A nanobody against an ArnR1-like winged helix-turn-helix protein

The target is an ArnR1-like winged helix-turn-helix domain-containing protein from a Thermoprotei archaeon.

Target sequence: MKKRSAYDIYADVLKVVKALGYASITKISYGAELPVDRAKKAVNVLLRAGLLEKRVKGGRVFYTVTGRGLEYLEIYFKLKEYLKNVEKSTSNQY

Starting nanobody, numbered sequentially: QVQLVESGGGLVQAGGSLRLSCAASGRTSSIYAMAWFRQAPGKEREFVAAVGRFGIAVYADSVKGRFTISRDNAKNTVFLQMNSLKPEDTAVYYCAANTNPGSVRYADGYDYWGQGTQVTVSS

Computed backbone of the complex, before any changes:
Amino acid sequence: MKKRSAYDIYADVLKVVKALGYASITKISYGAELPVDRAKKAVNVLLRAGLLEKRVKGGRVFYTVTGRGLEYLEIYFKLKEYLKNVEKSTSNQY
Amino acid sequence: QVQLVESGGGLVQAGGSLRLSCAASGRTSSIYAMAWFRQAPGKEREFVAAVGRFGIAVYADSVKGRFTISRDNAKNTVFLQMNSLKPEDTAVYYCAANTNPGSVRYADGYDYWGQGTQVTVSS
């Protein structure tokens, strides 16, 4: 099983939050297939980059996607589209 | 500064369709997301749909499958195609844009707003 790059992990987190509308760390951990500590690290990067926004309601913390976060996903999908034939041959790298 | 001008509102029978337009002018290169919100009398303004700079969209659950948001970056215009309209869709619809990173689903994530356009769906 190949490890995801950091950029893949950020996209997975953003996809989960986008799909749910808003998400707790627990929902992100489950949906992005990350241990909770790794999910927290990824979320912190995305918050600092302005791709997610933290919200607190009723004492509960959740995260939502920003306009920059949507832009990240579009760029990410476009990059993956350019490389999709190479990715089908990933074991033949260089 | 960004200015937003809405059009396309009106009266329509239940089951009908309308298309809203919102043209942005001014410093439009700084816009991250454009969105539609709506407000019925006596209710809070609620999220309808948003679209990012490159076309990825999000929708409120109540409109998913019936409404389509799209964006023409060359004209800096956002559209909301509203199909299968219901009386519950009756509201003033507001166009919004943000120039700072902000949540796309929340009104406080948007810096600029149109004046609103009335949509009335009769049964």
């Amino acid at each position: 099983m190949k490890k995801r790059s950091a950029y893949d992990i950020y996209a997975d987190v953003l996809k989960v939050v986008k799909a749910l509308g808003y998400a707790s760390i627990t929902k992100i951990s489950y949906g992005a297939e990350l241990p909770v500590d790794r999910a927290k690290k990824a979320v912190n990067v995305l918050l600092r980059a302005g791709l997610l926004e933290k919200r607190v309601k009723g004492g509960r913390v959740f995260y939502t996607v920003t306009g920059r976060g949507l832009e990240y996903l579009e760029i990410y999908f476009k990059l993956k589209e350019y490389l999709k034939n190479v990715e089908k041959s990933t074991s033949n790298q260089y | 500064q960004v200015q937003l001008v809405e059009s396309g509102g009106g009266l329509v029978q239940a089951g009908g369709s309308l298309r809203l337009s919102c043209a942005a002018s001014g410093r439009t290169s700084s816009i991250y997301a454009m969105a539609w919100f709506r407000q019925a009398p006596g209710k809070e303004r609620e999220f309808v749909a948003a679209v990012g700079r490159f076309g990825i969209a999000v929708y409120a659950d109540s409109v998913k499958g019936r409404f389509t948001i799209s964006r023409d970056n060359a004209k800096n215009t956002v559209f909301l195609q509203m199909n299968s309209l219901k009386p519950e869709d009756t509201a003033v619809y507001y166009c919004a844009a943000n120039t700072n990173p902000g949540s796309v689903r929340y009104a406080d994530g948007y810096d600029y707003w149109g004046q609103g356009t009335q949509v009335t769906v009769s049964s």

All structures and binding effects here are computed, and experiments might show otherwise.

Carrying Y32K+A57Y+G102S, the binder is predicted to bind far worse than the starting design, which remains the running best. Its Tyr32 had lain against target Gly67 and Arg68, hydrogen-bonding to the arginine, while the backbones of its Ala57 and Gly102 bonded to target Lys18 and Gly67. The variant cannot be placed reliably, so the cause is uncertain, though a lysine facing Arg68 could be repelled.

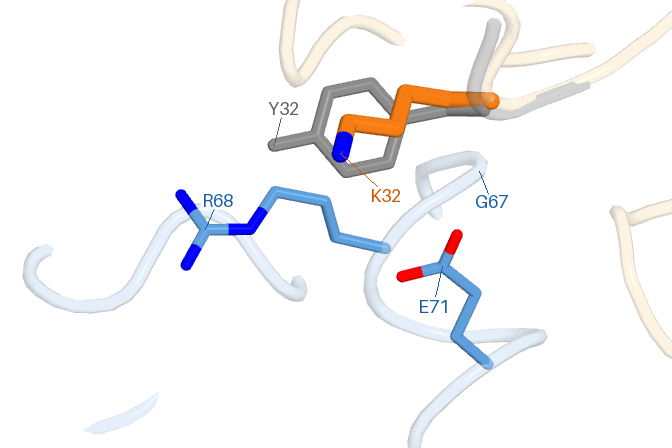
Y32K beside target Gly67, Arg68 and Glu71, with the old side chain gray, the new one orange and target residues blue. Throughout, dashed lines are the polar contacts of just the one model drawn; the discussion ignores those that don't recur across predictions.

When F54A+G102P+Y106W is introduced, the modelled complex is far weaker, and again no dependable pose emerges. Alanine removes the CDR2 ring that covered target Glu71, Glu74 and Ile75. Proline restricts the CDR3 backbone that bonded to target Gly67, and tryptophan enlarges the ring resting on target Arg55 and Thr64. Any of these could be responsible.

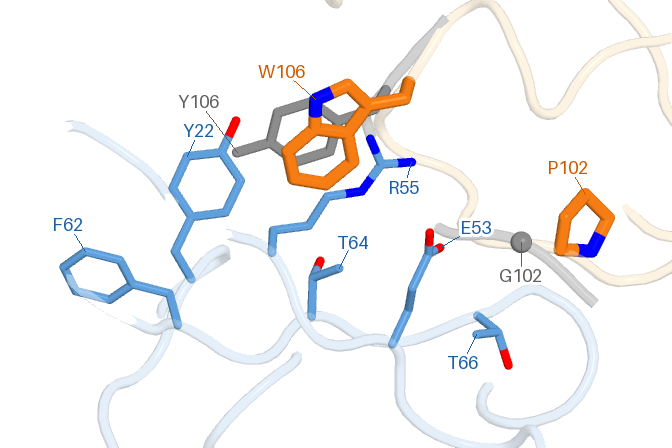
Y106W and G102P near target Tyr22, Glu53, Arg55, Phe62, Thr64 and Thr66.

The N98Q+N100L variant is predicted to bind far better and becomes the running best. Neither CDR3 asparagine made lasting contact with the target. Gln98, longer by a methylene, now hydrogen-bonds to the backbone of target Gly67, a plausible source of the gain. Leu100 stays clear of the target but might help shape the loop, and the two effects cannot be separated.

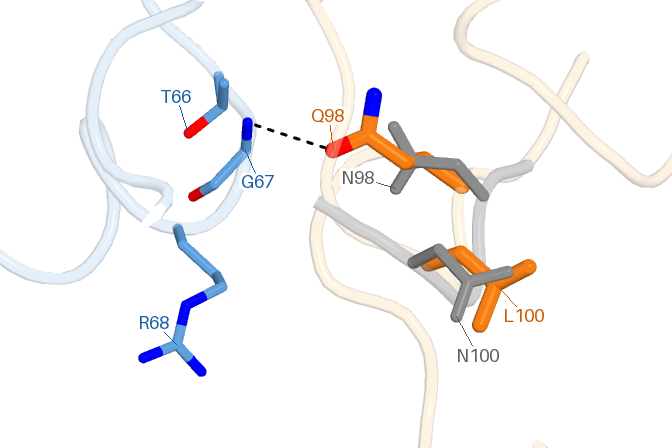
N98Q and N100L near target Thr66, Gly67 and Arg68.

With A57Y+Y106E, predicted affinity falls below that of the running best. Binder Tyr57 makes a backbone hydrogen bond to target Lys18, which alanine only grazed. Glu106 gives up the tyrosine's contact with target Phe62 but hydrogen-bonds to target Tyr22 and forms a salt bridge with target Lys57. Meanwhile binder Ser103 loses its bond to target Thr64, and binder Asp108 comes close to the like-charged target Glu53. These costs may outweigh the new polar contacts.

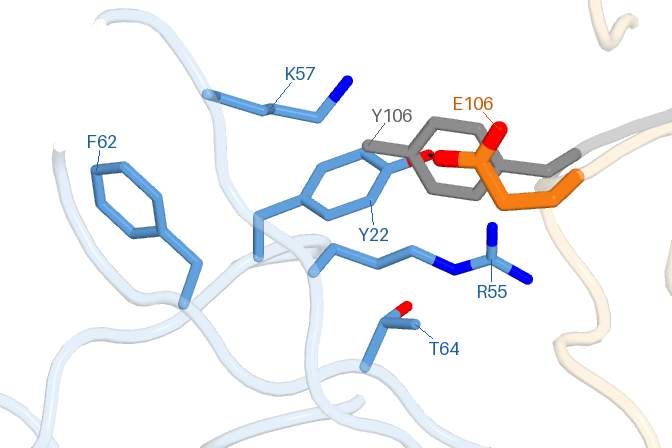
Y106E among target Tyr22, Arg55, Lys57, Phe62 and Thr64.

Carrying G52S+A57V+R105Y, the binder is greatly impaired in predicted binding. Its Ser52 presses more closely on target Leu70, Val57 only brushes target Lys18, and Tyr105 keeps the arginine's contact with target Gly21 while bonding to the Lys18 backbone. Packing grows elsewhere too, but the backbone hydrogen bond between binder Gly102 and target Gly67 disappears. That bond may be worth more than the added surface.

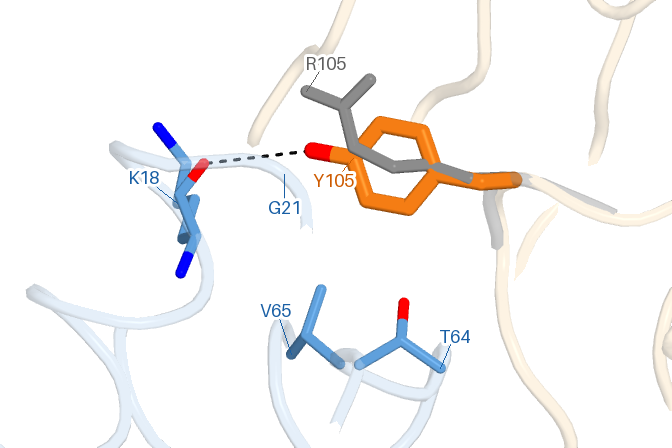
R105Y near target Lys18, Gly21, Thr64 and Val65.

When G52V+I56L+P101R is introduced, the modelled complex is about as tight as the running best, which is retained. Binder Val52 reaches target Gly67, Leu70 and Glu74. Leu56 trades target Phe77 for Leu70 and adds a backbone bond to Glu74. However, Arg101 puts a positive charge near target Arg68, where proline had rested, and binder Phe54 leaves target Glu71. Gains and losses may cancel.

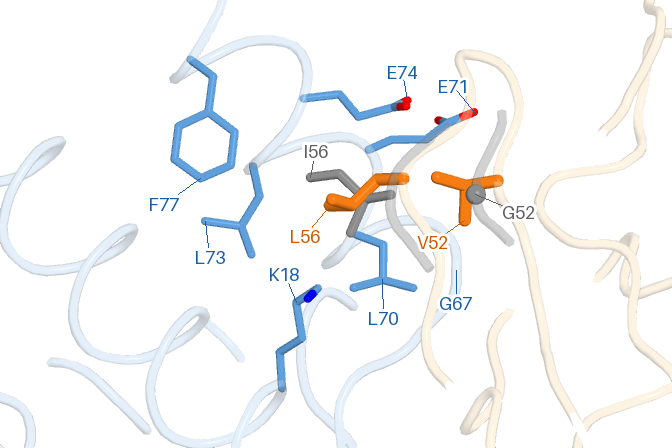
I56L and G52V beside target Lys18, Gly67, Leu70, Glu71, Leu73, Glu74 and Phe77.

The F54M+D108M variant is expected to bind worse than the running best. Binder Met54 touches target Glu74 and bonds to it through the backbone, but lacks the ring's contact with Glu71. Uncharged Met108 cannot keep the aspartate's salt bridge to target Arg55 and finds no other partner. Either loss could explain the decline.

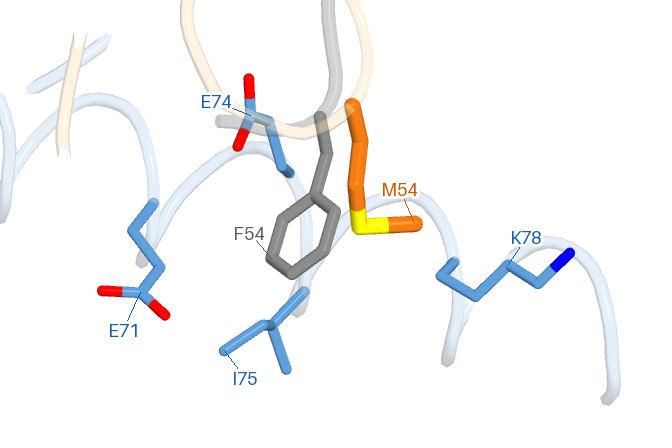
F54M near target Glu71, Glu74, Ile75 and Lys78.

With I56T+P101D, predicted affinity drops sharply, and the binder's placement becomes uncertain. Its Ile56 had occupied a largely hydrophobic patch formed by target Lys18, Leu73, Glu74 and Phe77, which the smaller, polar threonine probably suits less well. Aspartate might seem a good partner for target Arg68, but it also removes proline's constraint on CDR3.

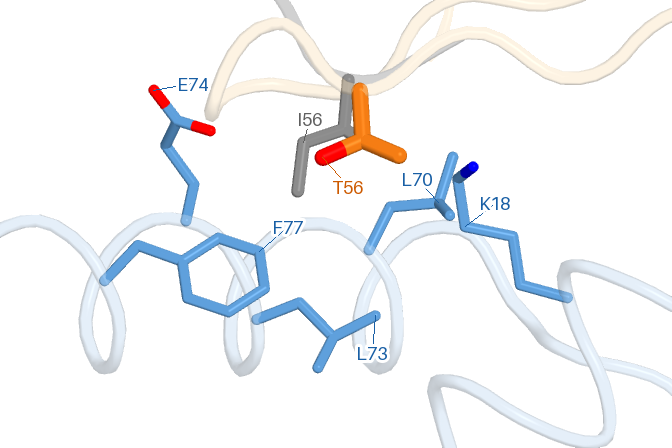
I56T, laid onto the earlier design's pose, with target Lys18, Leu70, Leu73, Glu74 and Phe77.

Carrying I56L+A57P+V104L, the binder is improved in predicted binding, and this design becomes the running best. In CDR2, Leu56 exchanges target Leu73 for Leu70, keeps Phe77 and gains a backbone bond to Glu74, while the Pro57 backbone bonds to target Lys18. In CDR3, Leu104 preserves the valine's backbone bond to target Val65 and extends its packing from Thr66 to Val65, Gly67 and Leu70. Both loops now meet Leu70 through a leucine, which suggests a better-filled hydrophobic centre, although no replacement can be credited alone.

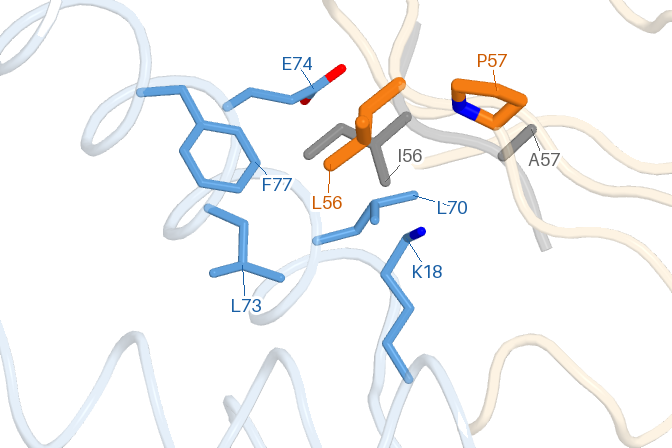
I56L and A57P beside target Lys18, Leu70, Leu73, Glu74 and Phe77.

When V58I+L104M+R105K is introduced, the modelled complex is weaker than the new running best. Binder Ile58 still meets target Lys18 and Leu70, and Lys105 still meets target Gly21. Met104 keeps its backbone bond to target Val65 but no longer packs against that residue. Flexible methionine may fit less snugly than branched leucine, though so small a change explains little.

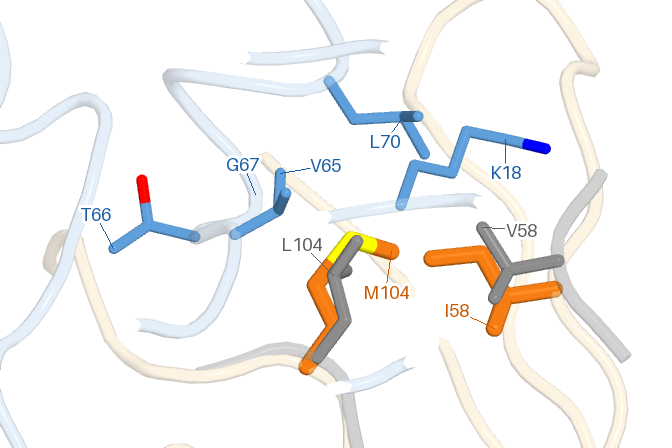
L104M and V58I near target Lys18, Val65, Thr66, Gly67 and Leu70.

The D108E+G109S variant is predicted to bind worse. Binder Glu108 preserves the salt bridge to target Arg55, and Ser109 just grazes target Glu53. Binder Leu56 gains target Leu73, while Tyr106 loses target Thr64. A longer acid or the loss of glycine's flexibility may shift CDR3, so keeping the charge pair does not guarantee the fit.

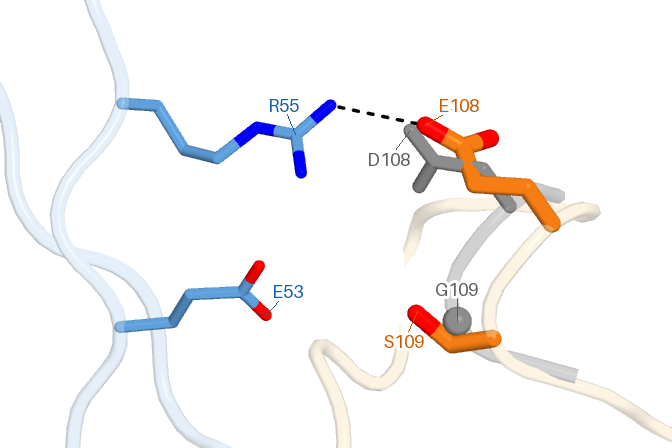
D108E and G109S near target Glu53 and Arg55.

With R53Y+L104V, computed affinity worsens. Binder Arg53 had formed a salt bridge with target Glu71 and a backbone bond to Glu74, whereas tyrosine merely skims Glu74. Returning to Val104 sheds packing against target Val65 and Gly67, and binder Leu56 slips from target Leu70 to Leu73. Lost charge pairing and looser packing may both contribute.

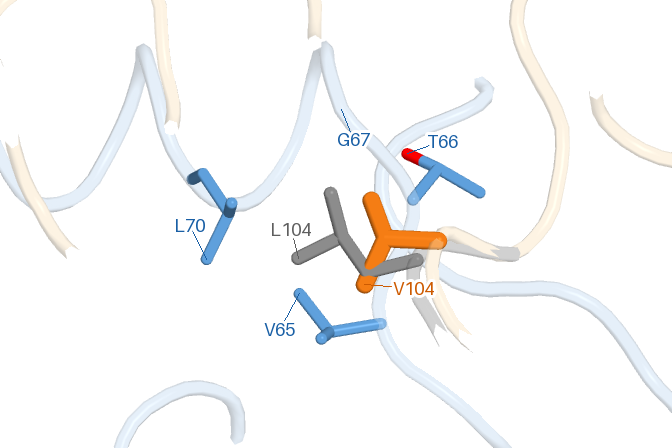
L104V beside target Val65, Thr66, Gly67 and Leu70.

Carrying F54I+G102Y, the binder is predicted to bind far less well than the running best. Its Ile54 stays with target Glu74 but loses Glu71. Tyr102 keeps the backbone bond to target Gly67 and adds contact with target Glu53. The contacts hardly account for so large a fall, though the loop may need a conformation that glycine adopts most easily.

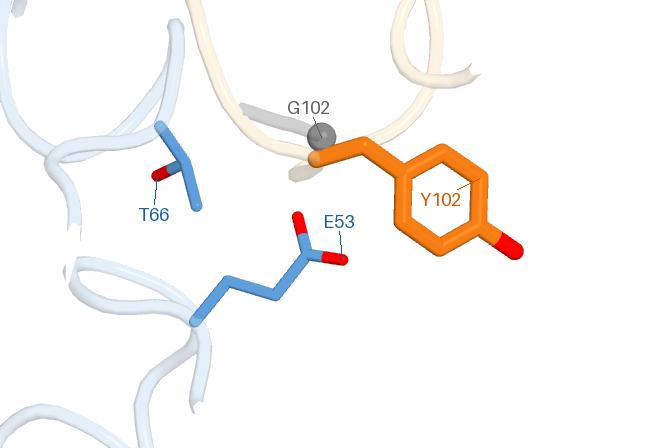
G102Y near target Glu53 and Thr66.

When R53I+F54Y is introduced, the modelled complex is weaker. Binder Ile53 still touches target Glu71 but loses both the salt bridge and the backbone bond to Glu74. Tyr54, although aromatic, holds Glu74 and lets go of Glu71. This acidic stretch of target helix appears better served by the original arginine and phenylalanine.

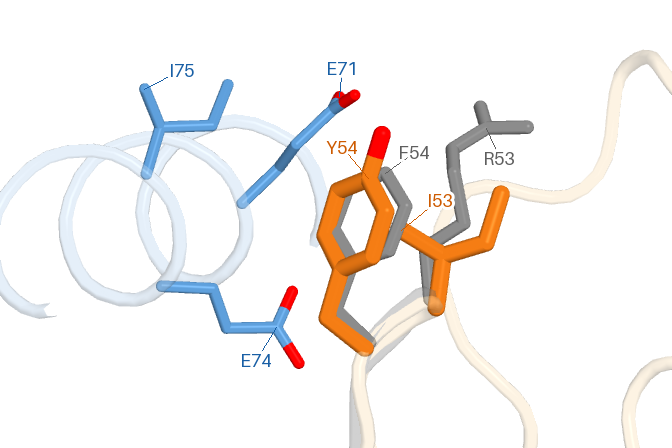
F54Y and R53I beside target Glu71, Glu74 and Ile75.

The R53Y+L56F+P101E variant is expected to bind far worse. Binder Glu101 gains a salt bridge to target Arg68, but Tyr53 forfeits the one to target Glu71, and Phe54 also leaves that glutamate. The bulkier Phe56 reaches target Leu73 while losing Lys18. The new charge pair seems unable to offset a disturbed CDR2, and losing the proline may carry its own cost.

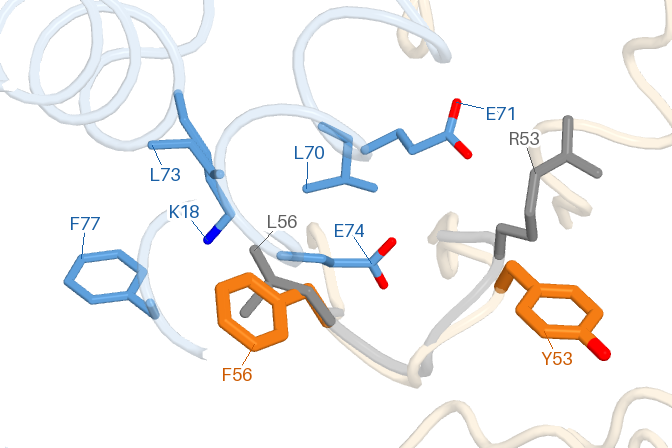
L56F and R53Y near target Lys18, Leu70, Glu71, Leu73, Glu74 and Phe77.

With Y32H+R53K+G55K, predicted affinity falls steeply, and no trustworthy complex is obtained. Histidine shortens the binder side chain that bonded to target Arg68. Lysine at 53 keeps the charge facing target Glu71 but lacks arginine's broad hydrogen-bonding group. Lysine at 55 replaces a glycine whose backbone bonded to target Glu74, and might strain that turn.

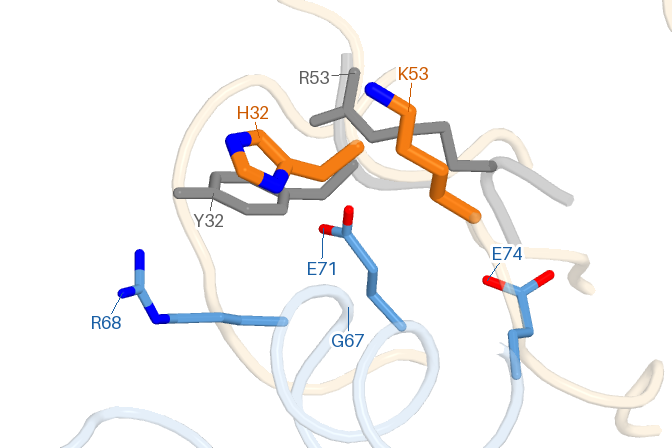
Y32H and R53K, laid onto the earlier design's pose, with target Gly67, Arg68, Glu71 and Glu74.

Carrying G102Y+Y106L, the binder is again greatly impaired in predicted binding. Its Tyr102 retains the backbone bond to target Gly67. Leu106 stays on target Arg55 but moves from Thr64 to Tyr22, and binder Ser103 loses its hydrogen bond to Thr64. Both variants with Tyr102 fare very poorly, which casts suspicion on that replacement without isolating it.

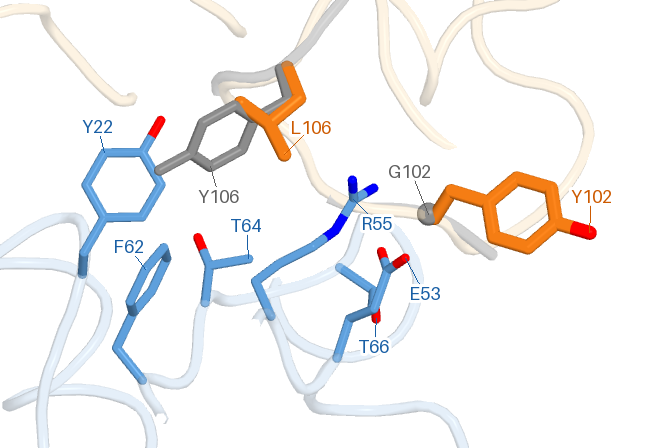
G102Y and Y106L near target Tyr22, Glu53, Arg55, Phe62, Thr64 and Thr66.

When Y32E+S103F+Y106R is introduced, the modelled complex is far weaker and has no reliable arrangement. Glutamate removes the binder ring lying against target Gly67 and Arg68. Phenylalanine lacks the hydroxyl with which Ser103 could bond to target Thr64, and arginine at 106 would face the like-charged target Arg55. Each is a plausible liability.

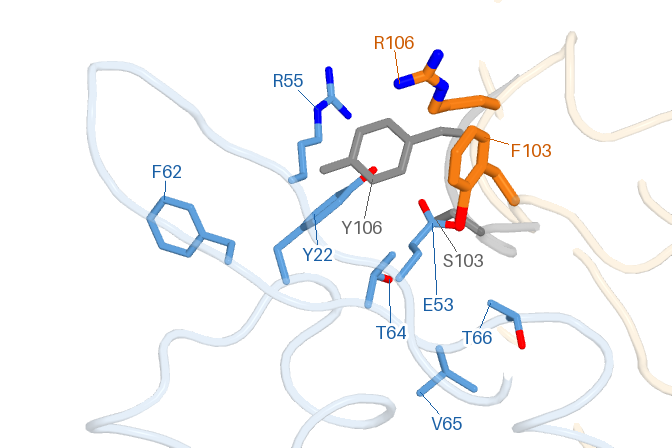
S103F and Y106R near target Tyr22, Glu53, Arg55, Phe62, Thr64, Val65 and Thr66.

The best design overall carries I56L+A57P+N98Q+N100L+V104L. It is predicted to bind far better than the starting nanobody, with moderate confidence in the modelled interface.

Final sequence: QVQLVESGGGLVQAGGSLRLSCAASGRTSSIYAMAWFRQAPGKEREFVAAVGRFGLPVYADSVKGRFTISRDNAKNTVFLQMNSLKPEDTAVYYCAAQTLPGSLRYADGYDYWGQGTQVTVSS

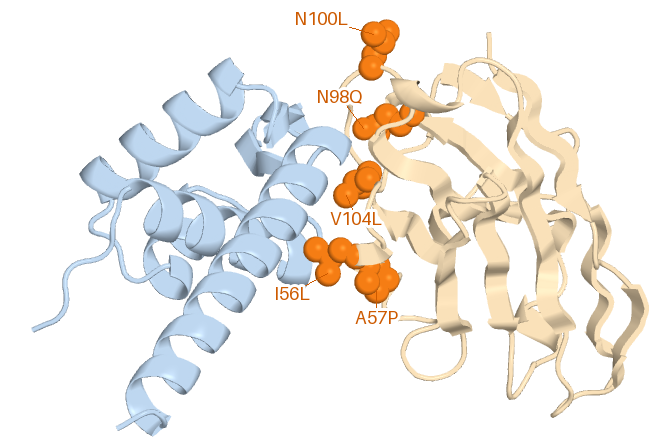
The final complex, with the target pale blue, the binder pale orange and side chains that differ from the start as orange spheres.

The predictions favor a binder that combines backbone hydrogen bonds with close aliphatic packing around target Leu70. Leucines at binder positions 56 and 104, supported by Val58, supply the packing. Binder Gly102 and Leu104 pair with the backbones of target Gly67 and Val65, Gln98 adds a side-chain bond to Gly67, and the CDR2 backbone holds target Glu74 and, at Pro57, Lys18. Leu100 accompanies the largest gain without a steady contact of its own.

Around this centre, the predictions favor binder Arg53 opposite target Glu71 and binder Asp108 opposite target Arg55. They also favor rings at Tyr32, Phe54 and Tyr106, against target Arg68, Glu71 and Glu74, and Arg55 and Thr64 respectively, with a small hydroxyl-bearing Ser103 beside Thr64. They discourage replacing these residues or Gly102, putting an acid at binder position 101, and accepting new contacts at the expense of established hydrogen bonds. Because every step combines replacements, each preference for a single position remains an inference.